Engineer: The target is DNA-deoxyinosine glycosylase from an Acholeplasmataceae bacterium: MEKLFHPLPPVYDENTKVLILGSFPSVKSREAKFFYMNPKNRFFQVLSALLEENLVVASIEEKVRILLKHGIGIFDVIKSCKIKGSQDASITDVEVNDLETIIRETKVEKIFLNGNLAYKLFLKYFSQFSHIAHPLPSTSPANAQYNLSDLMEKWKVILK

The starting design is a 76-residue minibinder: SDDEEERNELRYFLAELFFEEYREARRSGDPSAFEYLRAFLDVVSRGRGRRAFVEGDPEGRAIYEEAQRLYERAQR

How does it sit?

Analyst: Mostly on its first helix. Binder Leu10, Phe13, Leu14, Leu17 and Phe18 cover a hydrophobic patch that includes target Phe24, Ile83, Ala89 and Ile91. The helix's acidic start meets target Asn116, Leu117 and Lys120, while binder Asp57 and Glu59 pair with target Lys40. All structures and binding outcomes here are computed, not measured.

Engineer: The first mutant changes the binder with Arg7→Ala, Glu16→Val and Val44→Leu. Only Glu16 has a steady contact, a hydrogen bond to target Asn38. Would this strengthen the grip?

Analyst: No, the predicted grip is far weaker, and no reliable pose emerges. Valine cannot make that hydrogen bond, which may matter, but any of the three could contribute.

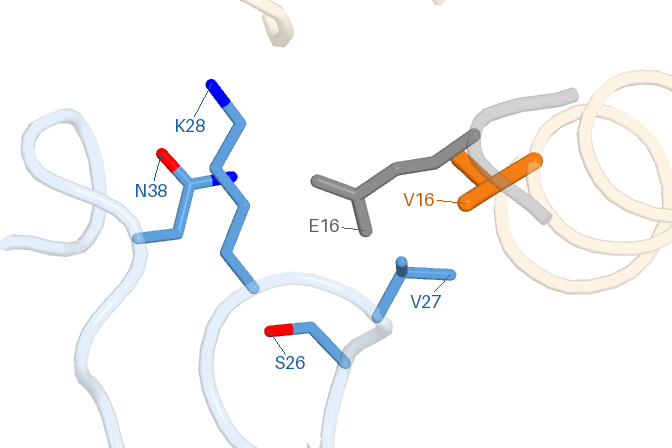
Glu16→Val near target Ser26, Val27, Lys28 and Asn38, with the old side chain gray, the new one orange and target residues blue. Dashes in these pictures mark polar contacts in a single prediction; the description keeps to bonds found in a majority of the models.

Engineer: Should Glu6→Ala with Glu35→Asp go into affinity maturation? Glu6 lies against target Leu117 and forms a salt bridge with Lys120; Glu35 has no lasting contact.

Analyst: Yes, predicted binding rises greatly, and this becomes the reference. Ala6 gives up the salt bridge but rests on target Asn116 and Leu117, and binder Glu9 now packs against that leucine too. A small, helix-friendly residue may seat the helix better, though Asp35, still without contacts, could share the credit.

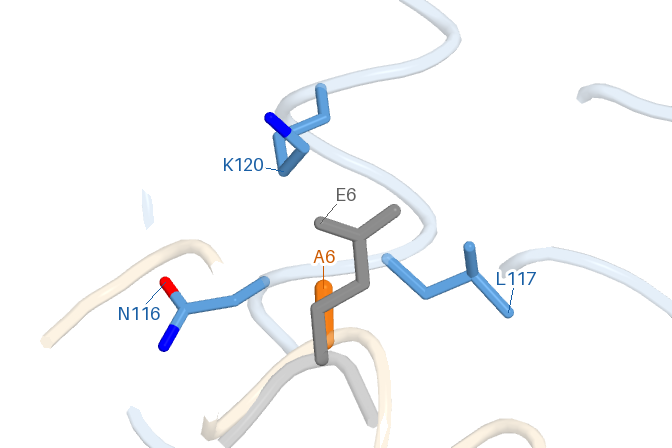
Glu6→Ala beside target Asn116, Leu117 and Lys120.

Engineer: Would Glu9→Gly with Glu59→Tyr hurt? Glu9 touches target Gly115 and Leu117 and hydrogen-bonds to the backbone of Asn116 and Leu117. Glu59 grazes target Lys28 and Lys40.

Analyst: Yes, it is predicted to hurt badly, leaving no dependable pose. Glycine removes the carboxylate that holds the target backbone and also destabilizes helices, so it is the likelier culprit.

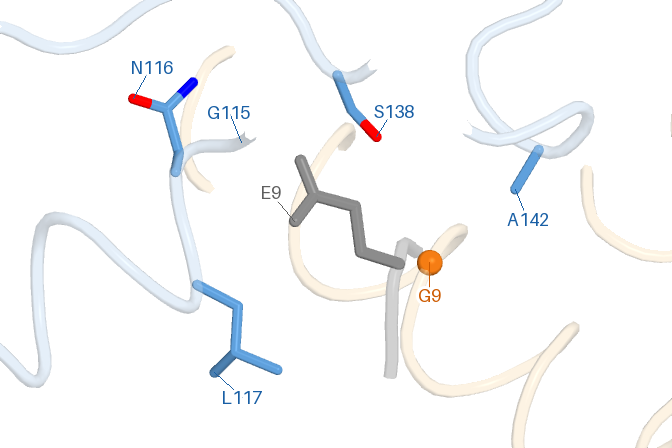
Glu9→Gly near target Gly115, Asn116 and Leu117.

Engineer: Is Glu9→Phe, Arg48→Met and Glu59→Pro an improvement? The glutamates start as before, and Arg48 brushes target Gln145.

Analyst: No, a large predicted step backward. Phe9 leans on target Leu117 and Ser140, Pro59 touches target Lys40, and Met48 holds nothing. Packing apparently cannot replace Glu9's hydrogen bonds, although both mutants at position 9 also alter Glu59.

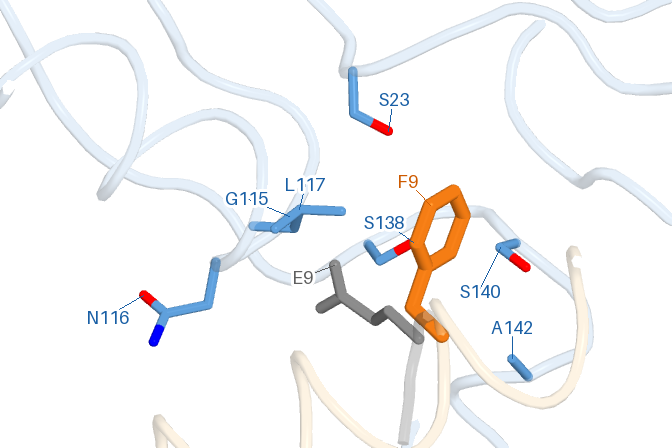
Glu9→Phe near target Asn116, Leu117 and Ser140.

Engineer: Rank Glu21→Ala, Glu24→Arg and Gly49→Thr against the reference. Glu21 sits near the like-charged target Glu2; the others make no steady contact.

Analyst: The mutant is predicted to be stronger and becomes the reference. Ala21 removes an acid beside target Glu2, Arg24 forms a salt bridge with it, and Thr49 stays clear. Better charge matching is a plausible reason.

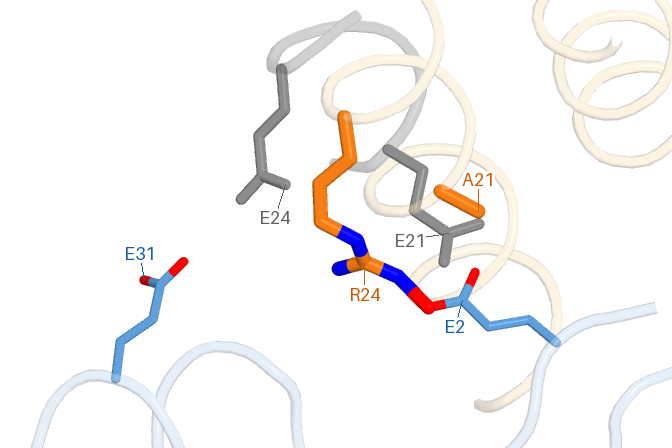
Glu21→Ala and Glu24→Arg with target Glu2 and Glu31.

Engineer: True or false: Ala6→Asp with Arg46→Thr boosts affinity. Ala6 rests on target Asn116, Leu117 and Lys120, while Arg46 skims target Gln87.

Analyst: False; predicted affinity falls. Asp6 hydrogen-bonds to target Asn116 and pairs with Lys120, but binder Asp3 loses its own bridge to that lysine, and Thr46 touches nothing. As with glutamate, an acid here seems worth less than alanine's close fit.

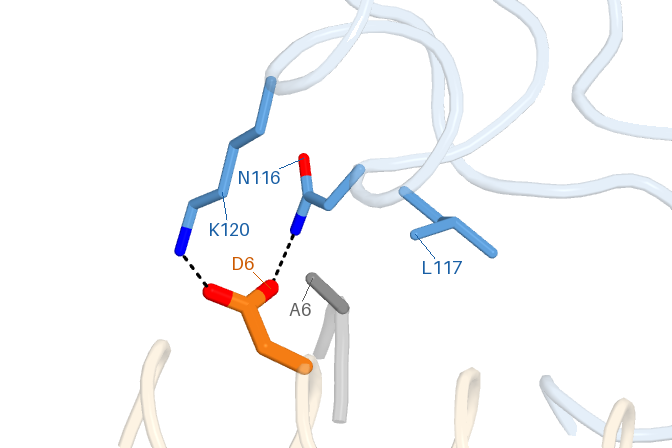
Ala6→Asp beside target Asn116, Leu117 and Lys120.

Engineer: Would Glu5→Gln strengthen the grip? Glu5 contacts target Asn116 and hydrogen-bonds to Gln145.

Analyst: No, predicted binding stays roughly level, so the reference stands. Gln5 hydrogen-bonds to target Asn116 instead, suggesting that the charge is dispensable.

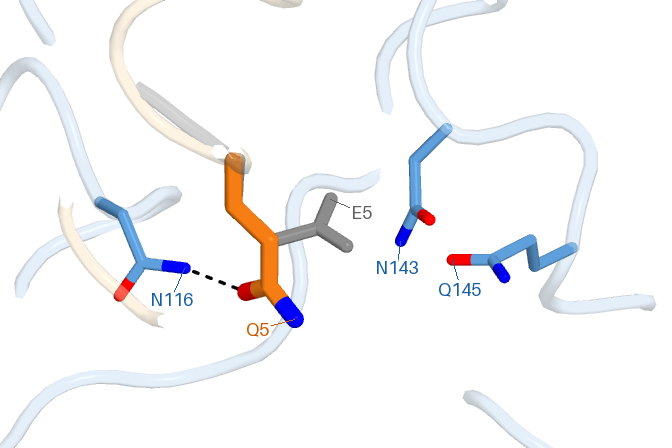
Glu5→Gln near target Asn116, Asn143 and Gln145.

Engineer: Should Glu5→Arg, Glu16→Ala and Ala52→Ile go forward? Besides Glu5's contacts, Glu16 lightly touches target Ser26, Val27 and Asn38, and Ala52 grazes target Pro141, Ala142 and Ala144.

Analyst: No, they seem to undermine binding severely, and the prediction finds no convincing pose. Arginine or isoleucine might crowd the target, or Glu16 might be missed; the causes cannot be separated.

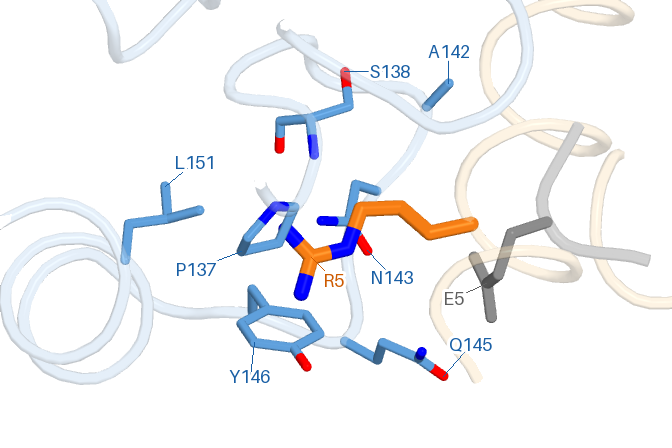
Glu5→Arg laid onto the reference pose, near target Ala142, Asn143 and Gln145.

Engineer: Would Ala6→Gly, Phe13→Asn and Phe18→Tyr hurt? Ala6 sits as before, Phe13 meets target Phe24, and Phe18 covers target Ile83, Lys84, Gly85 and Ala89.

Analyst: Yes, they are predicted to hurt. Gly6 and Tyr18 keep only glancing contacts, and Asn13 has no steady one. Shrinking these side chains or making them more polar probably costs hydrophobic packing.

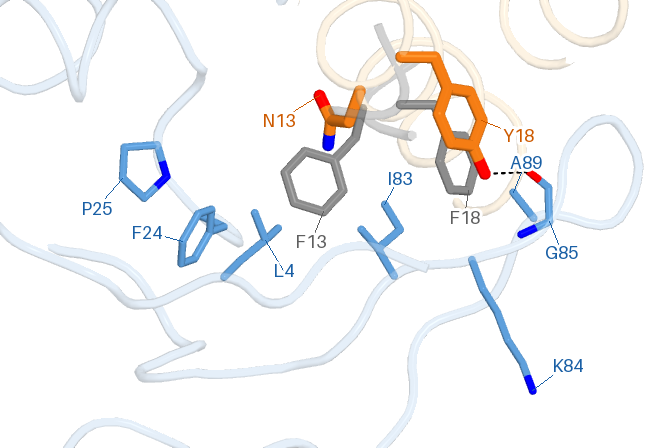
Phe18→Tyr and Phe13→Asn near target Phe24, Ile83, Lys84 and Gly85.

Engineer: Is Glu5→Ile with Glu59→Lys an improvement? Glu5 still meets target Asn116 and Gln145, and Glu59 now bridges to target Lys28 and Lys40.

Analyst: No, it is predicted to be much worse. The pose shifts, and neither new residue holds the target. Isoleucine offers no side-chain hydrogen bond, and lysine is likely repelled by the target's lysines.

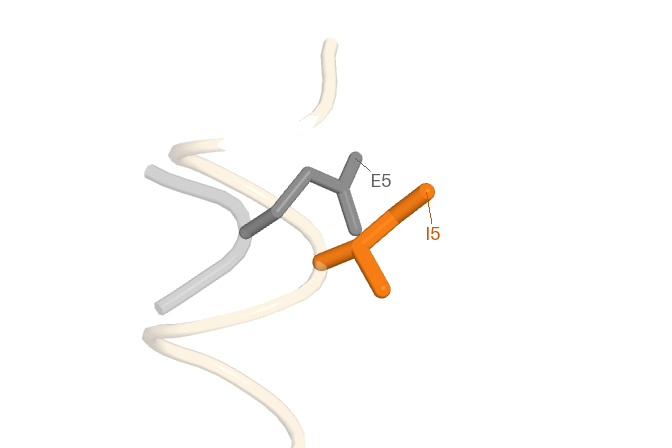
Glu5→Ile with the reference binder laid onto the mutant's pose and no target residue near enough to draw.

Engineer: Rank Leu14→Trp against the reference. Leu14 nestles against target Ile83, Ala89 and Ser90.

Analyst: The reference is predicted to bind far more strongly. Trp14 keeps only target Ala89, and binder Phe18 loses its contact with that alanine. This mutation stands alone, and its ring is probably too bulky for the space.

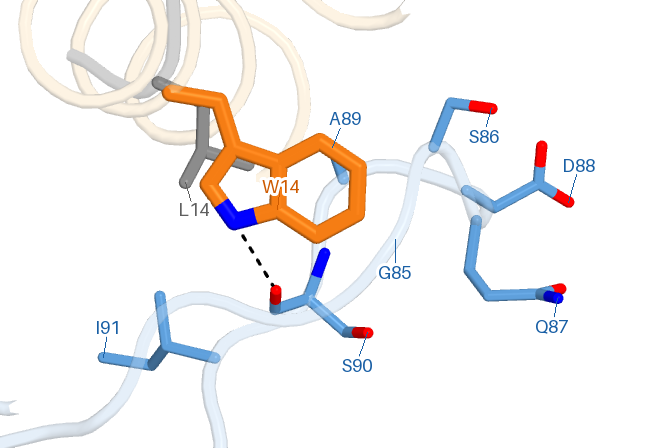
Leu14→Trp near target Ala89, Ser90 and Ile91.

Engineer: True or false: Phe13→Tyr with Leu14→Met boosts affinity. Phe13 lies on target Phe24, and Leu14 on the same three residues.

Analyst: False; computed affinity drops. Tyr13 adds hydrogen bonds to target Arg30 and the Pro25 backbone, and Met14 keeps target Ile83 and Ala89. However, binder Leu17 and Phe18 both lose target Ile83, so the new bonds may come at the expense of neighboring packing.

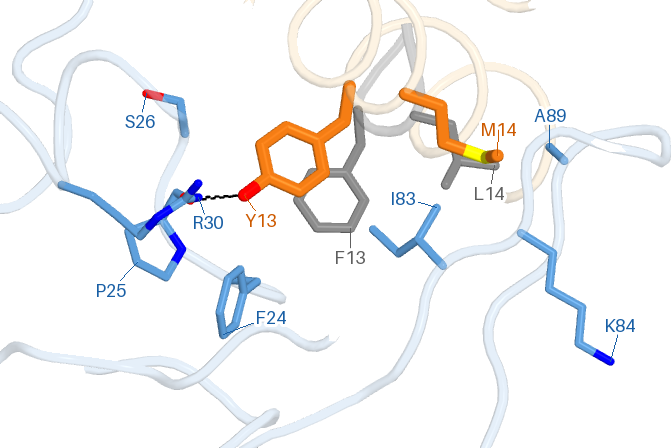
Phe13→Tyr and Leu14→Met near target Phe24, Pro25, Arg30 and Ile83.

Engineer: Would Glu5→Asn, Tyr12→His and Glu20→Asp strengthen the grip? Glu5 is as before, and Tyr12 lies on target Pro141 and Ala142. Glu20 touches target Val27 and pairs with Arg30, close to Glu31.

Analyst: No, the modelled grip weakens sharply, with no trustworthy pose. All three side chains get shorter and may fall short of their partners.

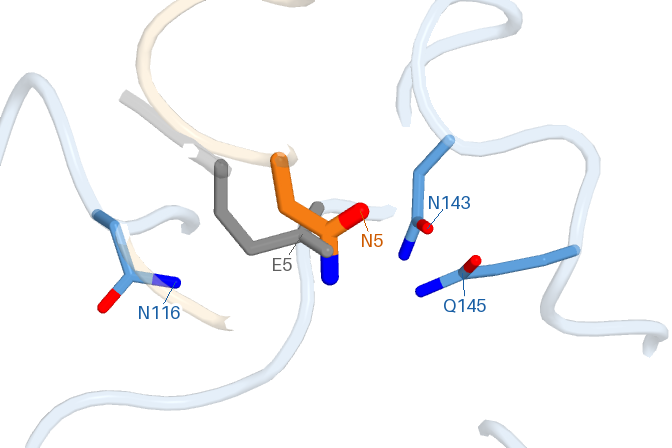
Glu5→Asn laid onto the reference pose, near target Asn116, Asn143 and Gln145.

Engineer: Should Asp2→Pro go into affinity maturation? Asp2 only brushes target Asn116 and Lys120.

Analyst: Yes, it boosts predicted binding and becomes the reference. Pro2 merely grazes target Asn116, so its contacts do not explain the gain. Proline often suits the start of a helix and may steady this one.

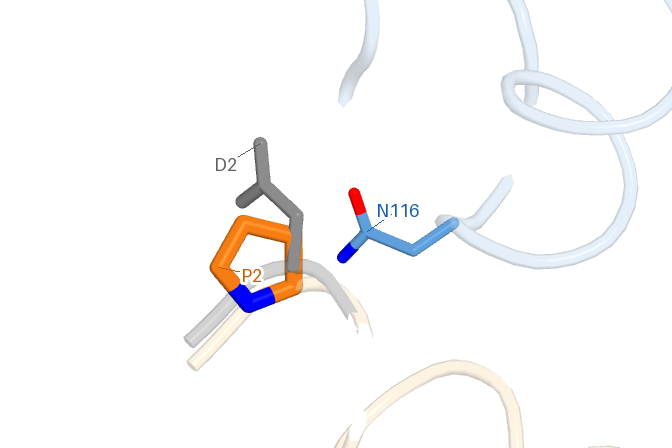
Asp2→Pro near target Asn116.

Engineer: Would Phe18→Asp with Arg26→His hurt? Phe18 packs against target Ile83 and Ala89; Arg26 has no stable contact.

Analyst: Yes, it is predicted to hurt. Asp18 just reaches target Met1, His26 stays clear, and binder Leu14 loses target Ala89. A short acid presumably covers this hydrophobic surface poorly.

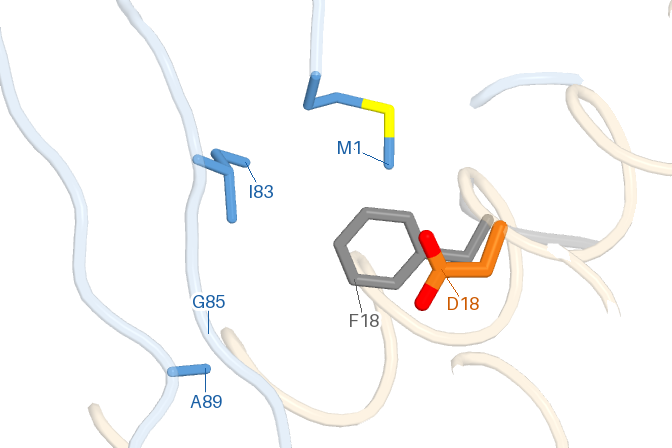
Phe18→Asp near target Met1, Ile83, Gly85 and Ala89.

Engineer: Is Arg38→Leu an improvement? Arg38, on the second helix, skims target Ser86.

Analyst: No, a predicted step backward. Leu38 makes no steady contact, and losing so faint a touch hardly accounts for the drop.

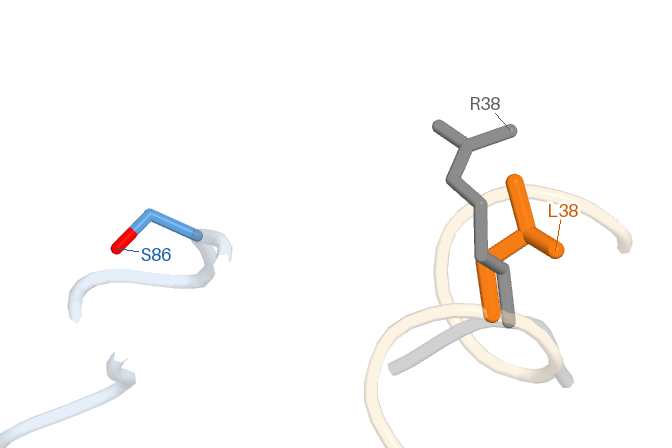
Arg38→Leu near target Ser86.

Engineer: Rank Phe13→Met, Glu20→Leu and Ala25→Leu against the reference. Phe13 contacts target Leu4 and Phe24. Glu20 touches target Val27 near the like-charged Glu31, and Ala25 has no steady partner.

Analyst: The mutant appears stronger in the predictions and becomes the reference. Met13 spans target Phe24 and Leu117, Leu20 keeps target Val27 without the repulsion, and Leu25 reaches target Glu2. Flexible, nonpolar packing and one less acid could both help.

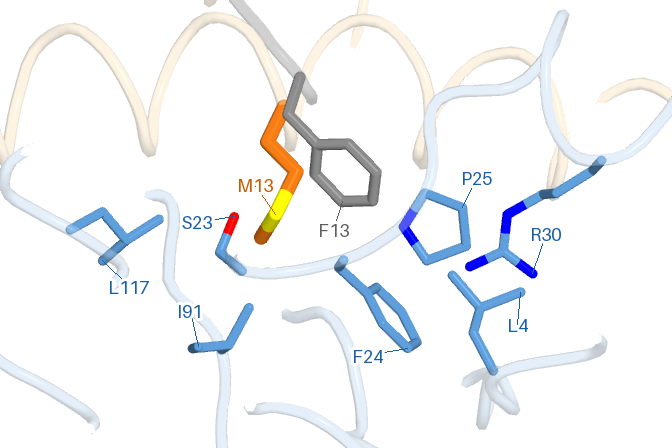
Phe13→Met near target Leu4, Phe24 and Leu117.

Engineer: True or false: Phe18→Ile, Leu20→Ile and Ala39→Ile boost affinity. Phe18 covers target Ile83, Lys84, Gly85 and Ala89, Leu20 lies on target Val27, and Ala39 grazes target Gly85.

Analyst: False; predicted affinity falls steeply and the pose moves. Ile20 and Ile39 keep their predecessors' contacts, but Ile18 only brushes target Met1. Hydrophobicity alone seems insufficient at position 18, where the flat ring may be needed.

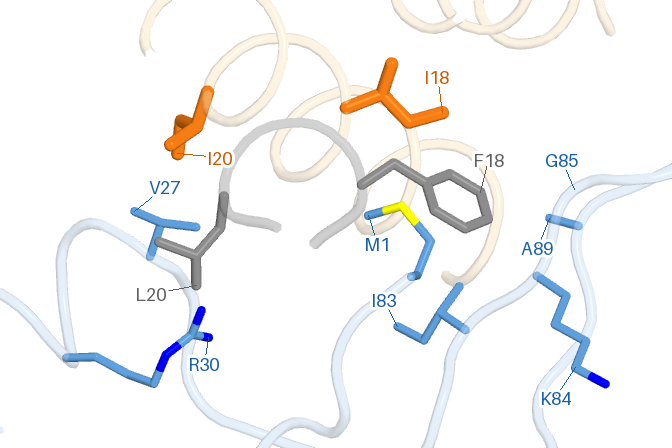
Phe18→Ile and Leu20→Ile near target Met1, Val27, Ile83 and Ala89.

Engineer: Which design comes out best?

Analyst: The one carrying Asp2→Pro, Glu6→Ala, Phe13→Met, Glu20→Leu, Glu21→Ala, Glu24→Arg, Ala25→Leu, Glu35→Asp and Gly49→Thr. It has a confidently modelled interface and is predicted to bind far better than the start: SPDEEARNELRYMLAELFFLAYRRLRRSGDPSAFDYLRAFLDVVSRGRTRRAFVEGDPEGRAIYEEAQRLYERAQR

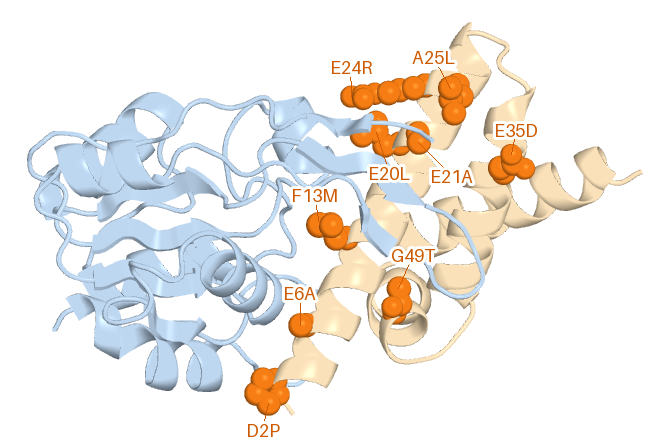
The final complex, with the target pale blue, the binder pale orange and side chains that differ from the start as orange spheres.

Engineer: What does this target want from a binder?

Analyst: The predictions favor a helix with a well-fitted hydrophobic face: Leu10 on target Ile91, Met13 on target Phe24, Leu14, Leu17 and Phe18 around target Ile83, and Leu20 on target Val27. Binder Tyr12 covers target Pro141 and Ala142, while Glu9 holds the backbone of target Asn116 and Leu117.

Around that core, they favor proline at binder position 2, glutamate or glutamine at 5, alanine at 6, and no acid at 20, 21 or 24, near the target's glutamates. Binder Glu16, Arg38 and Glu59 are best kept, the last facing the target's lysines.

They argue against bulk at position 14, polar groups at 13, and replacing Glu9 or Phe18, though most of these preferences come from combined mutations and remain inferences. An added salt bridge or hydrogen bond does not reliably improve predicted binding when packing suffers.